# Mutating a nanobody against an antibiotic biosynthesis monooxygenase

The target, antibiotic biosynthesis monooxygenase from Euryarchaeota: MGEDTIFSIGEWTVTPGKEKVFLEKWRDFSQWSLNHINGGRWVYVVQDRERPNKFISFGIWESAEDYAAWRHSTKFKSAFAEFGNLCDKVEYSTSTEVLHRYR

The starting nanobody, numbered sequentially along the chain: QVQLQESGGGLVQAGGSLRLSCAASGRTDSIKAMGWFRQAPGKEREFVATITKLFDLIYYTDSVKGRFTISRDNAKNTVYLQMNSLKPDDTAVYYCAASRPENLVLKTPSDYDYWGQGTQVTVSS

This is the structural model for those sequences.
């Protein structure tokens, strides 16, 4: 059975002035996710260099099963509710890897 | 093709309660979120509450937290807003809205594709 890497991608427009709290909550949630959901995944959150309230999150999941376990956790629901209270807008999608290169 | 019909508005004394309903009809399988906005005289339409299909997430504006509860009956394609401990500042026309795009946080009017006609809520002191 072949497994496809799943990318979960979020675009976050954080309410101006709430960026620090947003990152604190994201840090706590990402640490929980890495400790409790198997699958050898990576989590990145990046900040737009020109628009400090704009962030992009990347979750990398080794399989659809790993992504589903994360997505359906009770911690996910509570964490994303908190993120949404700190944001004016959140856009979210999932994608399949089509190309990667390592050095 | 989605029609939204609000009901439940009216006149109530401060401290009272009202329950608003919004029934969706038409191509309701395309709806990914429903919510409530309100507009007081001389003010812009403001976000009140939303419930999304993706992850069943619920958001409230700060001024109604603990007093208002949004809920959904999927079998009836209906969303409700239970409004308790009403204040004169809650006086407004309340609008139901529905969105087709699958987004997690939908707090602005431009995020919503369909709108009801509005129902008046008046809270007397």
């Amino acid at each position: 059975m072949g497994e496809d890497t799943i990318f979960s991608i979020g675009e976050w427009t954080v309410t101006p002035g709430k960026e620090k709290v947003f990152l604190e909550k994201w840090r706590d949630f990402s640490q929980w996710s890495l400790n409790h959901i198997n699958g050898g995944r990576w989590v990145y959150v990046v900040q737009d260099r020109e628009r400090p309230n704009k962030f992009i999150s990347f979750g990398i999941w080794e399989s659809a099963e790993d992504y589903a376990a994360w997505r359906h956790s009770t911690k996910f629901k509570s964490a994303f509710a908190e993120f949404g209270n700190l944001c004016d807008k959140v856009e979210y999608s999932t994608s399949t890897e089509v190309l990667h290169r390592y050095r | 093709q989605v029609q939204l019909q609000e009901s439940g508005g009216g006149l109530v004394q401060a401290g009272g309660s009202l329950r608003l309903s919004c029934a969706a009809s038409g191509r309701t399988d395309s709806i990914k979120a429903m919510g409530w906005f309100r507009q007081a005289p001389g003010k812009e339409r403001e976000f009140v509450a939303t419930i999304t299909k993706l992850f069943d997430l619920i958001y409230y504006t700060d001024s109604v937290k603990g007093r208002f509860t949004i809920s959904r009956d999927n079998a009836k394609n209906t969303v409700y807003l239970q409004m308790n401990s009403l204040k004169p500042d809650d006086t407004a026309v309340y609008y139901c809205a529905a969105s087709r795009p699958e987004n997690l946080v939908l707090k602005t009017p431009s995020d919503y594709d369909y709108w009801g006609q509005g129902t008046q809520v008046t809270v007397s002191s």

All structures and outcomes here are computer predictions, with nothing measured at the bench.

## Glu102→Lys

The first candidate reversed a charge in CDR3. The starting design, the initial template, had no reliable placement on the target, so Glu102 had no known partners. The mutant scored below it and could not be placed either.

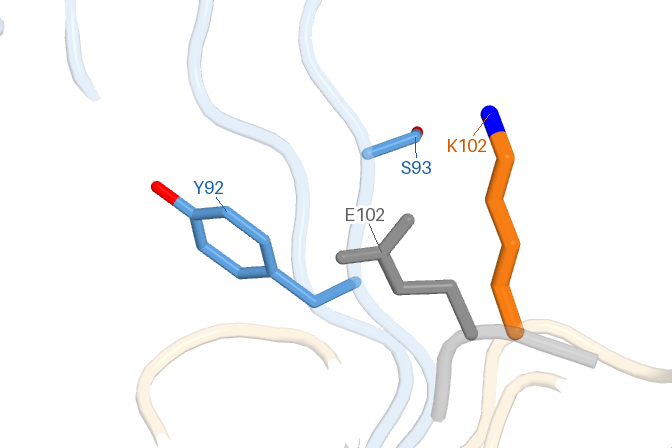
Glu102→Lys near target Tyr92 and Ser93, with the old side chain gray, the new one orange and target residues blue. These views use one predicted model apiece and draw its polar contacts as dashes; only those that persist from model to model count as bonds in the text.

## Phe55→Ile

This mutation swapped an aromatic ring in CDR2, its contacts unknown, for a branched aliphatic group. The result fell below the template, and the docking remained too uncertain to say why.

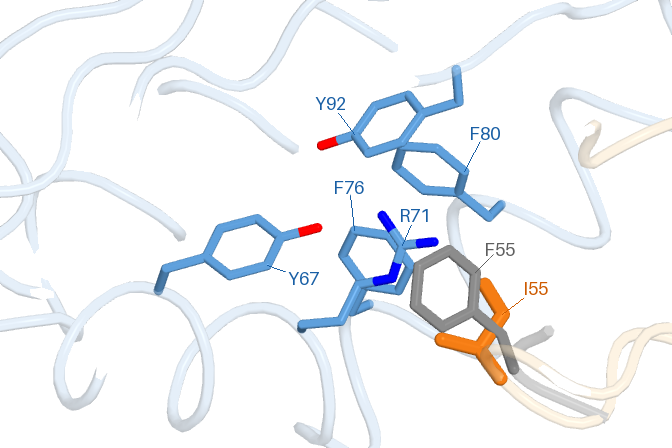
Phe55→Ile with target Arg71, Phe76, Phe80 and Tyr92.

## Phe55→Thr, Asp56→Glu, Tyr59→Gly and Asn103→Asp

Three CDR2 residues and one in CDR3 changed together, none with established contacts. This candidate also scored below the template. It remained unplaced, and no single mutation could be blamed.

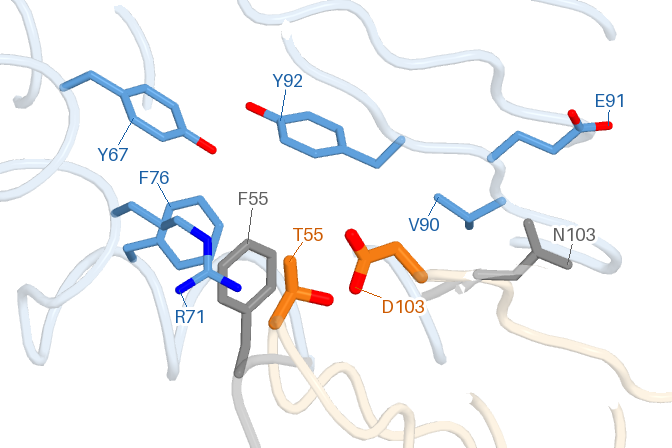
Phe55→Thr and Asn103→Asp with target Arg71, Phe76, Val90 and Tyr92.

## Leu104→Ala

CDR3's Leu104, whose partners were still undefined, was trimmed to a methyl group. The score dropped below the template's. Losing hydrophobic surface may have mattered, but no dependable model showed it.

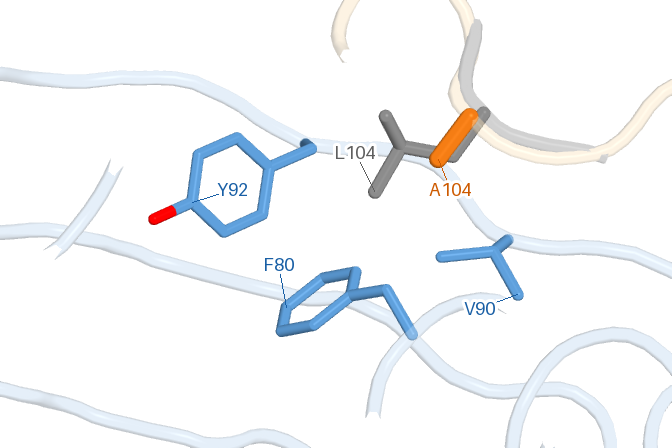
Leu104→Ala with target Phe80, Val90 and Tyr92.

## Leu54→Met

Leu54 in CDR2, also without assigned contacts, became a longer, unbranched residue. The candidate scored above the starting design and became the template. The nanobody now had a credible position, with Met54 against target Tyr92. Methionine's flexibility and polarizable sulfur probably suited that aromatic ring.

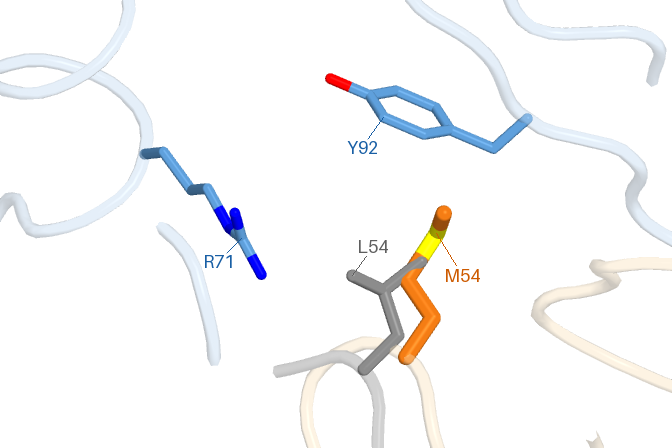
Leu54→Met with target Arg71 and Tyr92.

## Phe55→Gln

In the new template, Phe55 nestled among target Arg71, Phe76, Phe80 and Tyr92. Glutamine here scored below the template, and the placement became uncertain again. In this background, the ring's contact with the aromatic cluster was apparently hard to spare.

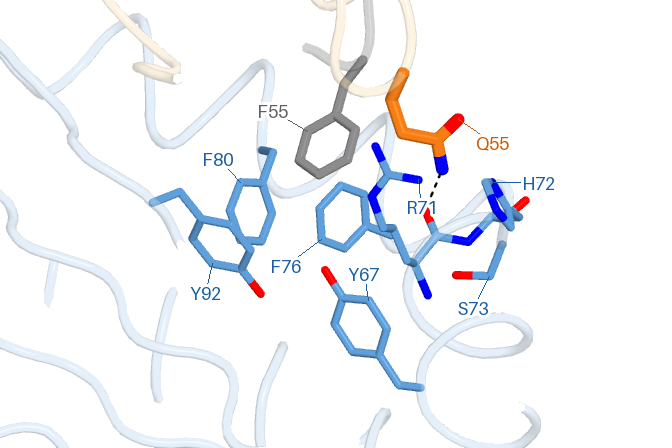
Phe55→Gln with target Arg71, His72, Ser73, Phe76, Phe80 and Tyr92.

## Glu102→Lys alongside Met54

The charge reversal was repeated on the Met54 template, where Glu102 only grazed target Tyr92. It scored far below the template. The model lost its defined docking, an effect that such a marginal contact did not explain.

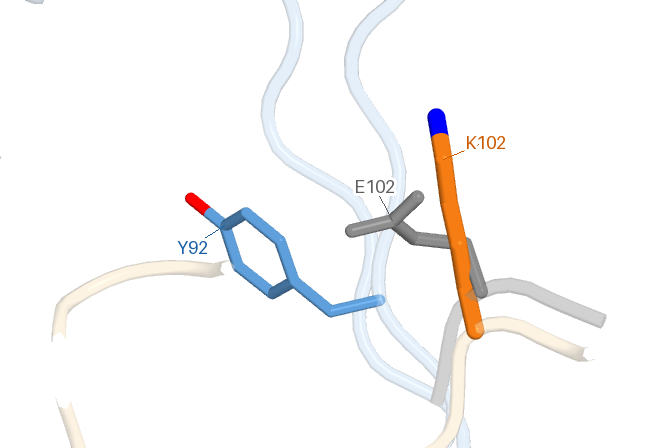
Glu102→Lys beside target Tyr92.

## Leu104→Val

Leu104 rested against target Phe80, Val90 and Tyr92, and shared a backbone hydrogen bond with Val90. Shortening it to valine left the score about level, and the template was kept.

Val104 retained the hydrogen bond and the contacts with Val90 and Tyr92. It no longer reached Phe80, and binder Val105 lost touch with target Gly84. A smaller branched hydrophobe seemed sufficient here.

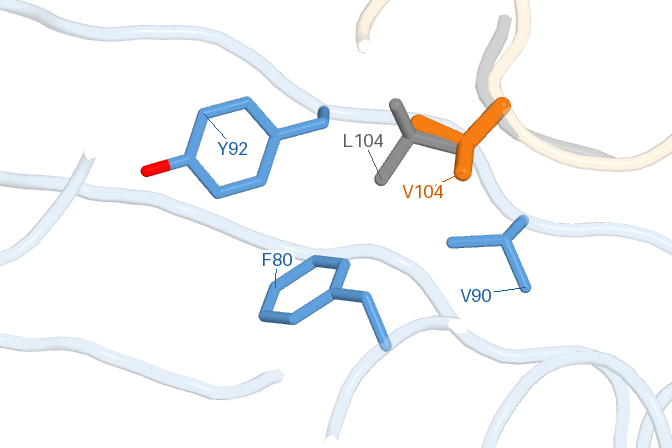
Leu104→Val with target Phe80, Val90 and Tyr92.

## Lys107→Arg

The side chain of CDR3's Lys107 hydrogen-bonded to the backbone of target Gly84 and Cys87, while its own backbone bonded to that of Asp88. Arginine kept the charge but scored below the template, with no trustworthy placement. Lysine's compact amino group may have fitted the carbonyls at this helix end better than a broad guanidinium.

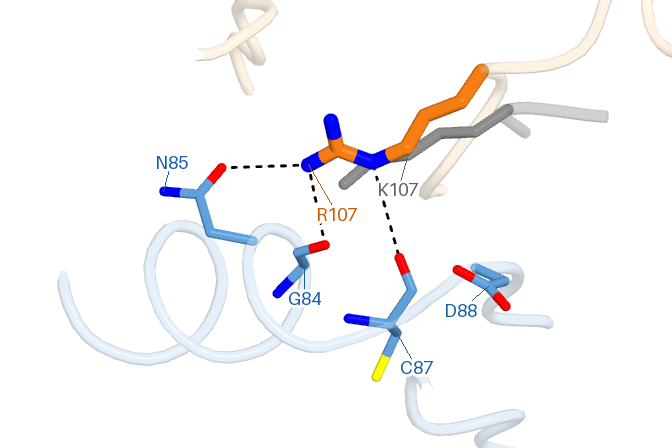
Lys107→Arg with target Gly84, Asn85, Cys87 and Asp88.

## Phe55→Gln, Arg100→Lys, Glu102→Lys and Leu106→Gly

Phe55 sat in the target's aromatic cluster, while in CDR3 Arg100 had no consistent partner, Glu102 brushed target Tyr92, and Leu106 skimmed Asp88 and Lys89. Changed together, they scored far above the template, and all four mutations were carried forward.

Gln55 hydrogen-bonded to the backbone of target Arg71 and Ser73, lay against His72, Phe76 and Lys77, and bonded to Lys77 through its own backbone. Binder Met54 gained target Arg71, Phe76 and Phe80, all former partners of Phe55. Lys102 lay along target Glu91 and paired backbones with Tyr92. Lys100 had no regular partner, Gly106 only brushed target Asp88, and binder Val105 lost its contacts with Gly84 and Lys89.

Gln55 and Lys102 had each lowered the score alone, so context mattered. Perhaps methionine took over the hydrophobic patch while glycine let CDR3 settle, but no one mutation could be credited.

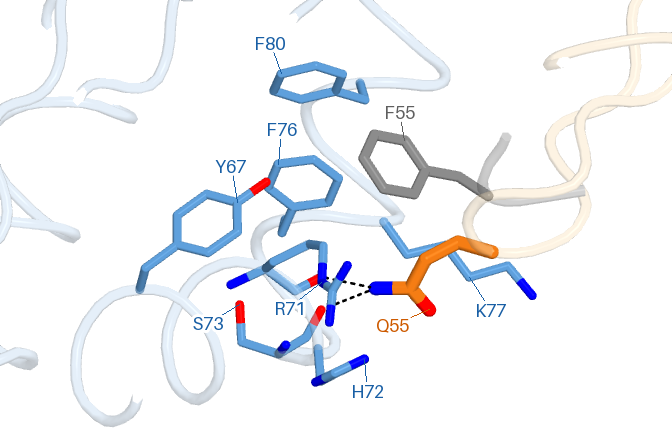
Phe55→Gln with target Arg71, His72, Ser73, Phe76 and Lys77.

## Val105→Leu

CDR3's Val105 met target Val90 through both its side chain and a backbone hydrogen bond. With leucine, the candidate landed far below the template.

Leu105 kept both interactions and added target Gly84, but binder Tyr59 lost contact with Asn85. The extra bulk may have nudged the helix away, and leucine is also less inclined than valine to form a strand.

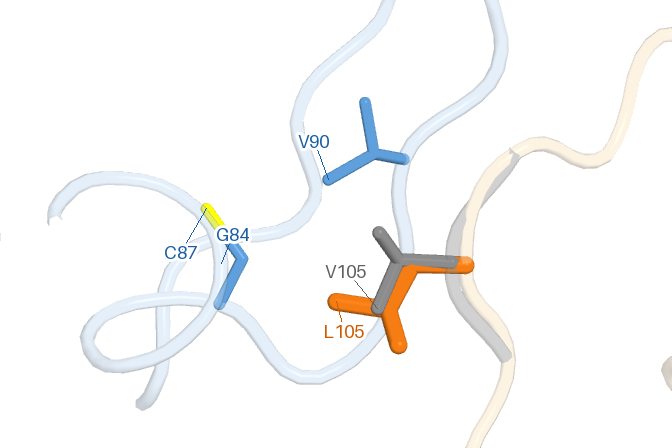
Val105→Leu with target Gly84, Cys87 and Val90.

## Val105→Asp

The same valine, paired with target Val90, was next replaced by an acid. This too scored far below the template, and the complex could no longer be modelled with confidence. A carboxylate was probably costly to bury against Val90, and aspartate is a poor strand former.

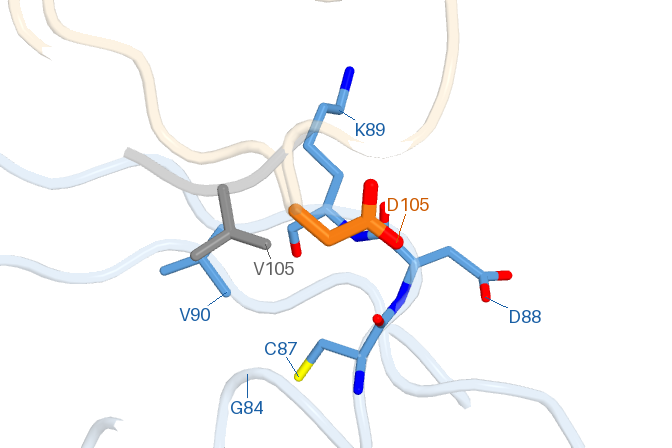
Val105→Asp laid onto the template's pose, with target Gly84, Cys87, Asp88, Lys89 and Val90.

## Asn103→Ile

Asn103 in CDR3 made only glancing contact with target Lys89, Val90 and Glu91. Isoleucine lifted the score far above the template's, and this candidate took its place.

Ile103 settled against target Lys89 and Glu91, while binder Asp111 lost its salt bridge to Lys89. Those charged target residues have aliphatic stems that a hydrophobe can cover. Isoleucine's β-branching probably also favored the extended backbone needed to pair with their strand.

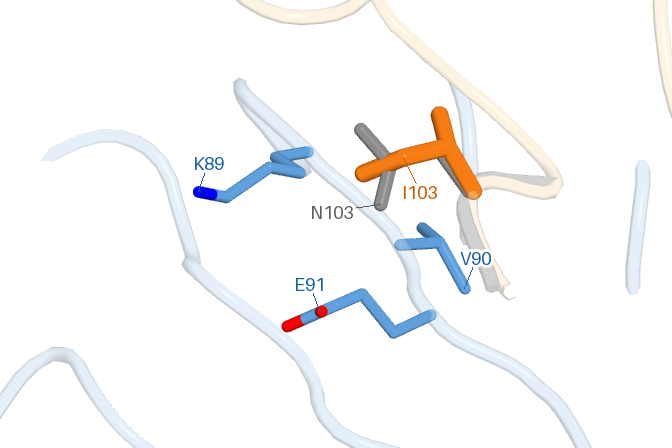
Asn103→Ile with target Lys89, Val90 and Glu91.

## Gln55→Leu, Asp56→Leu, Lys102→Ala and Leu104→Ala

Gln55 bonded to the backbone of target Arg71 and Ser73, and Asp56 grazed Lys77. Lys102 paired backbones with target Tyr92, and Leu104 covered Phe80, Val90 and Tyr92. The quadruple mutant scored far below the template.

Leu55 touched target Phe76 and Lys77 without hydrogen bonding, and Leu56 found no lasting partner. Both alanines kept their backbone bonds and Ala102 touched target Glu91, but Ala104 lost leucine's hydrophobic contacts. The losses at 55 and 104 were plausible causes, though this candidate could not separate them.

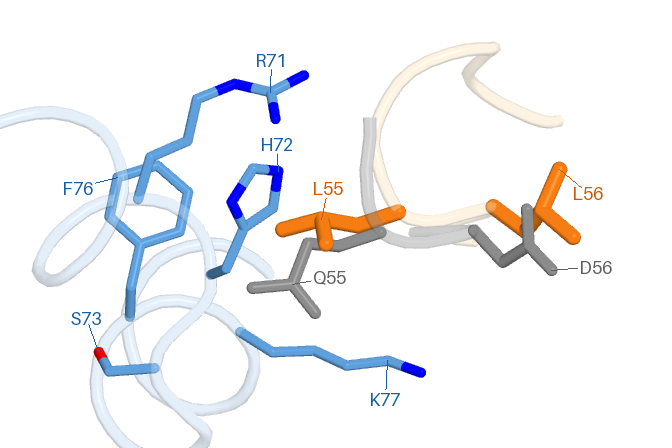
Gln55→Leu and Asp56→Leu with target Arg71, His72, Ser73, Phe76 and Lys77.

## Tyr59→His

CDR2's Tyr59 lay across target Ala81, Gly84 and Asn85 and hydrogen-bonded to the backbone of Phe80. Histidine came in below the template.

His59 still touched Gly84 and Asn85 but bonded to the backbone of Ala81 instead, and binder Met54 lost target Phe80. The smaller ring probably could not match tyrosine's reach along the helix.

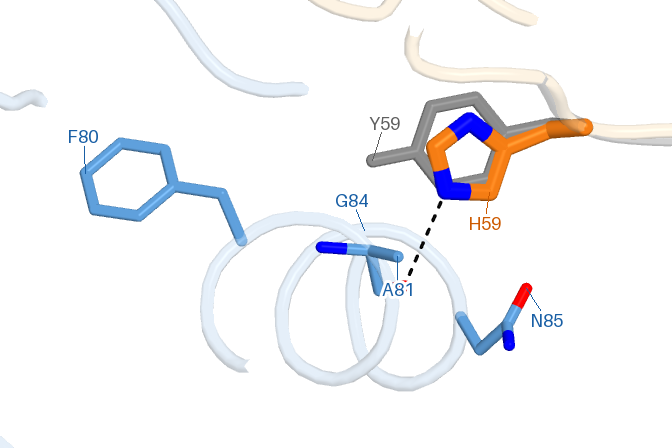
Tyr59→His with target Phe80, Ala81, Gly84 and Asn85.

## Leu57→Ile, Leu104→Val, Lys107→Leu and Asp111→Lys

Leu57 in CDR2 leaned on target Lys77 and Phe80, and Leu104 on Phe80, Val90 and Tyr92. In CDR3, Lys107 bonded to the backbone of target Gly84 and Cys87, and Asp111 lightly touched Lys89. The combination scored far below the template and had no reliable placement.

Val104 had been tolerated in an earlier template, so suspicion fell on the others. Leu107 could not make lysine's side-chain hydrogen bonds, and Lys111 may have repelled target Lys89.

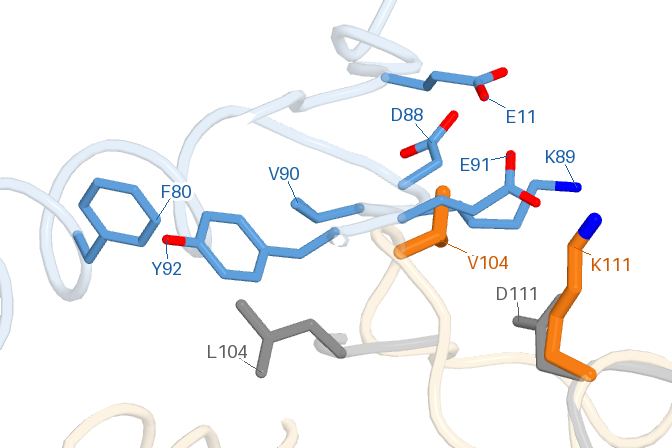
Leu104→Val and Asp111→Lys laid onto the template's pose, with target Phe80, Lys89, Val90 and Tyr92.

## Gln55→Leu

This time Gln55, with its hydrogen bonds to target Arg71 and Ser73, was replaced alone. The candidate scored below the template.

Leu55 kept the contacts with target Phe76 and Lys77 and the backbone bond to Lys77, but lost His72 and both side-chain hydrogen bonds. In this arrangement, the position appeared to need a polar tip.

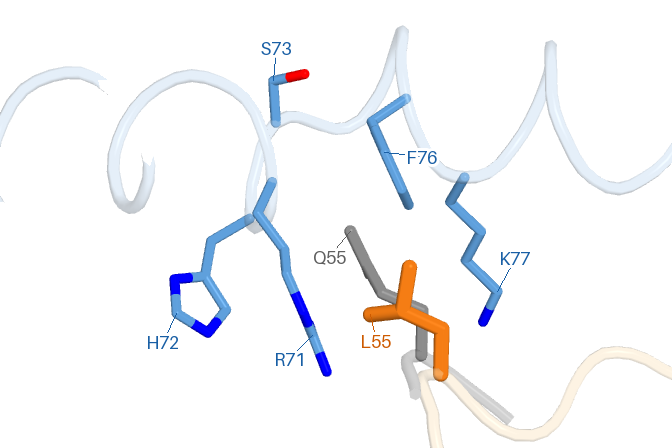
Gln55→Leu with target Arg71, His72, Ser73, Phe76 and Lys77.

## Ile103→Val

Ile103, lying over target Lys89 and Glu91, was shortened by one carbon. The score was essentially unchanged, so isoleucine stayed.

Val103 only skimmed target Lys89, Val90 and Glu91, and the salt bridge from binder Asp111 to Lys89 returned. That bridge may have compensated, or β-branching may have mattered more than close contact, since asparagine had made similarly light contacts.

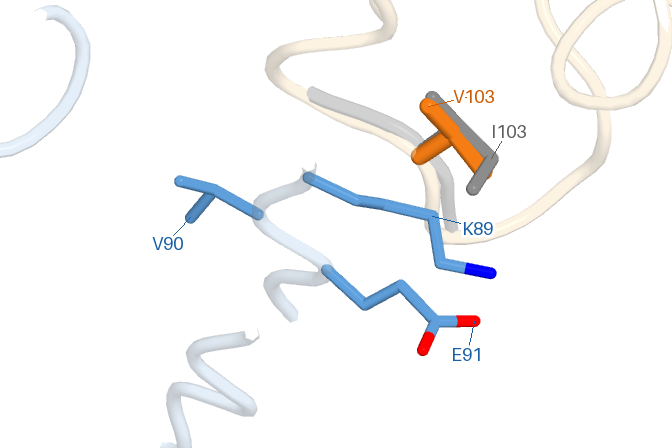
Ile103→Val with target Lys89, Val90 and Glu91.

## Leu57→Ile, Tyr59→Arg, Val105→Leu and Lys107→Ser

Leu57 touched target Lys77 and Phe80, Tyr59 spanned the helix from Phe80 to Asn85, Val105 paired with Val90, and Lys107 bonded to Gly84 and Cys87. Replacing all four gave a score below the template's.

Arg59 took over the bonds to the backbone of target Gly84 and Cys87, while Ser107 merely grazed Asp88. Ile57 touched target Phe80 and Gly84, and Leu105 kept its backbone bond while spreading over Gly84 and Cys87 through Val90. Binder Asp56 gained target Lys77 and Phe80, and Lys102 gained Ser93.

However, binder Met54 lost target Phe80 and Tyr92, and Gln55 lost its bond to Arg71. The new contacts seemingly did not make up for that loosening of CDR2.

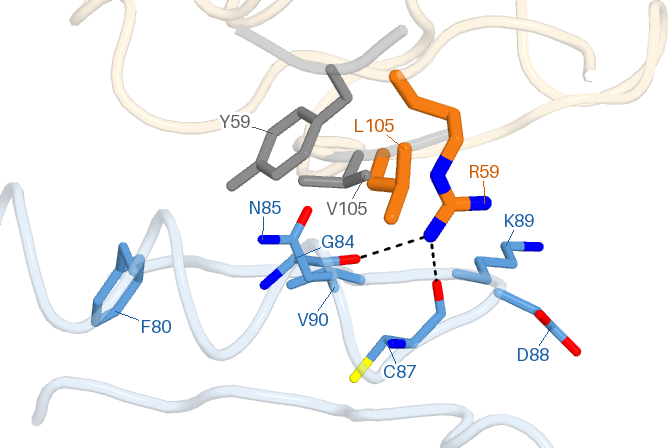
Val105→Leu and Tyr59→Arg with target Phe80, Gly84, Asn85, Cys87 and Val90.

## The final design and what the target favors

The best design carried Leu54→Met, Phe55→Gln, Arg100→Lys, Glu102→Lys, Asn103→Ile and Leu106→Gly. It scored far above the start, with a confidently predicted interface.

Its sequence: QVQLQESGGGLVQAGGSLRLSCAASGRTDSIKAMGWFRQAPGKEREFVATITKMQDLIYYTDSVKGRFTISRDNAKNTVYLQMNSLKPDDTAVYYCAASKPKILVGKTPSDYDYWGQGTQVTVSS

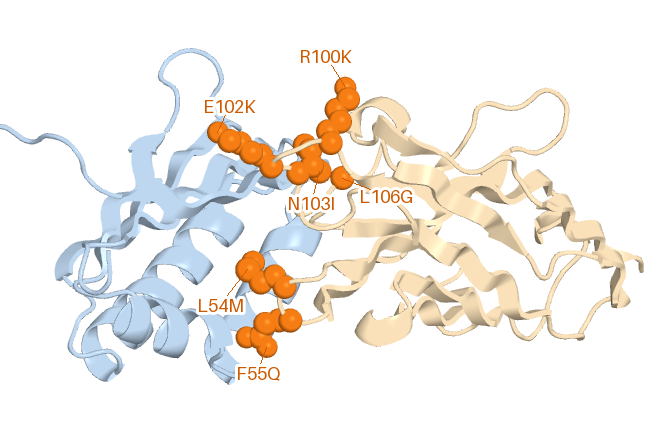
The whole final complex, with the target pale blue, the binder pale orange and the side chains that differ from the start as orange spheres.

The predictions favor a binder that covers the target's helical surface with CDR2 and pairs with the adjacent strand through CDR3. In CDR2, that means flexible, hydrophobic Met54 against target Arg71, Phe76, Phe80 and Tyr92, with Gln55 bonding to the backbone of Arg71 and Ser73. Tyr59 supplies a long ring and a hydrogen bond along the helix. Leu57 rests on target Lys77 and Phe80, though it was never varied alone.

In CDR3, binder positions 102, 104 and 105 make backbone bonds to target Tyr92 and Val90. The models prefer a β-branched hydrophobe at 103, leucine or valine at 104, valine at 105, and lysine at 107 for the backbone of target Gly84 and Cys87.

They disfavor extra bulk or an acid at 105, alanine at 104, arginine at 107, histidine at 59 and leucine at 55. Gln55 and Lys102 are favored only in the company of the mutations they arrived with, since each scored below its template when introduced alone.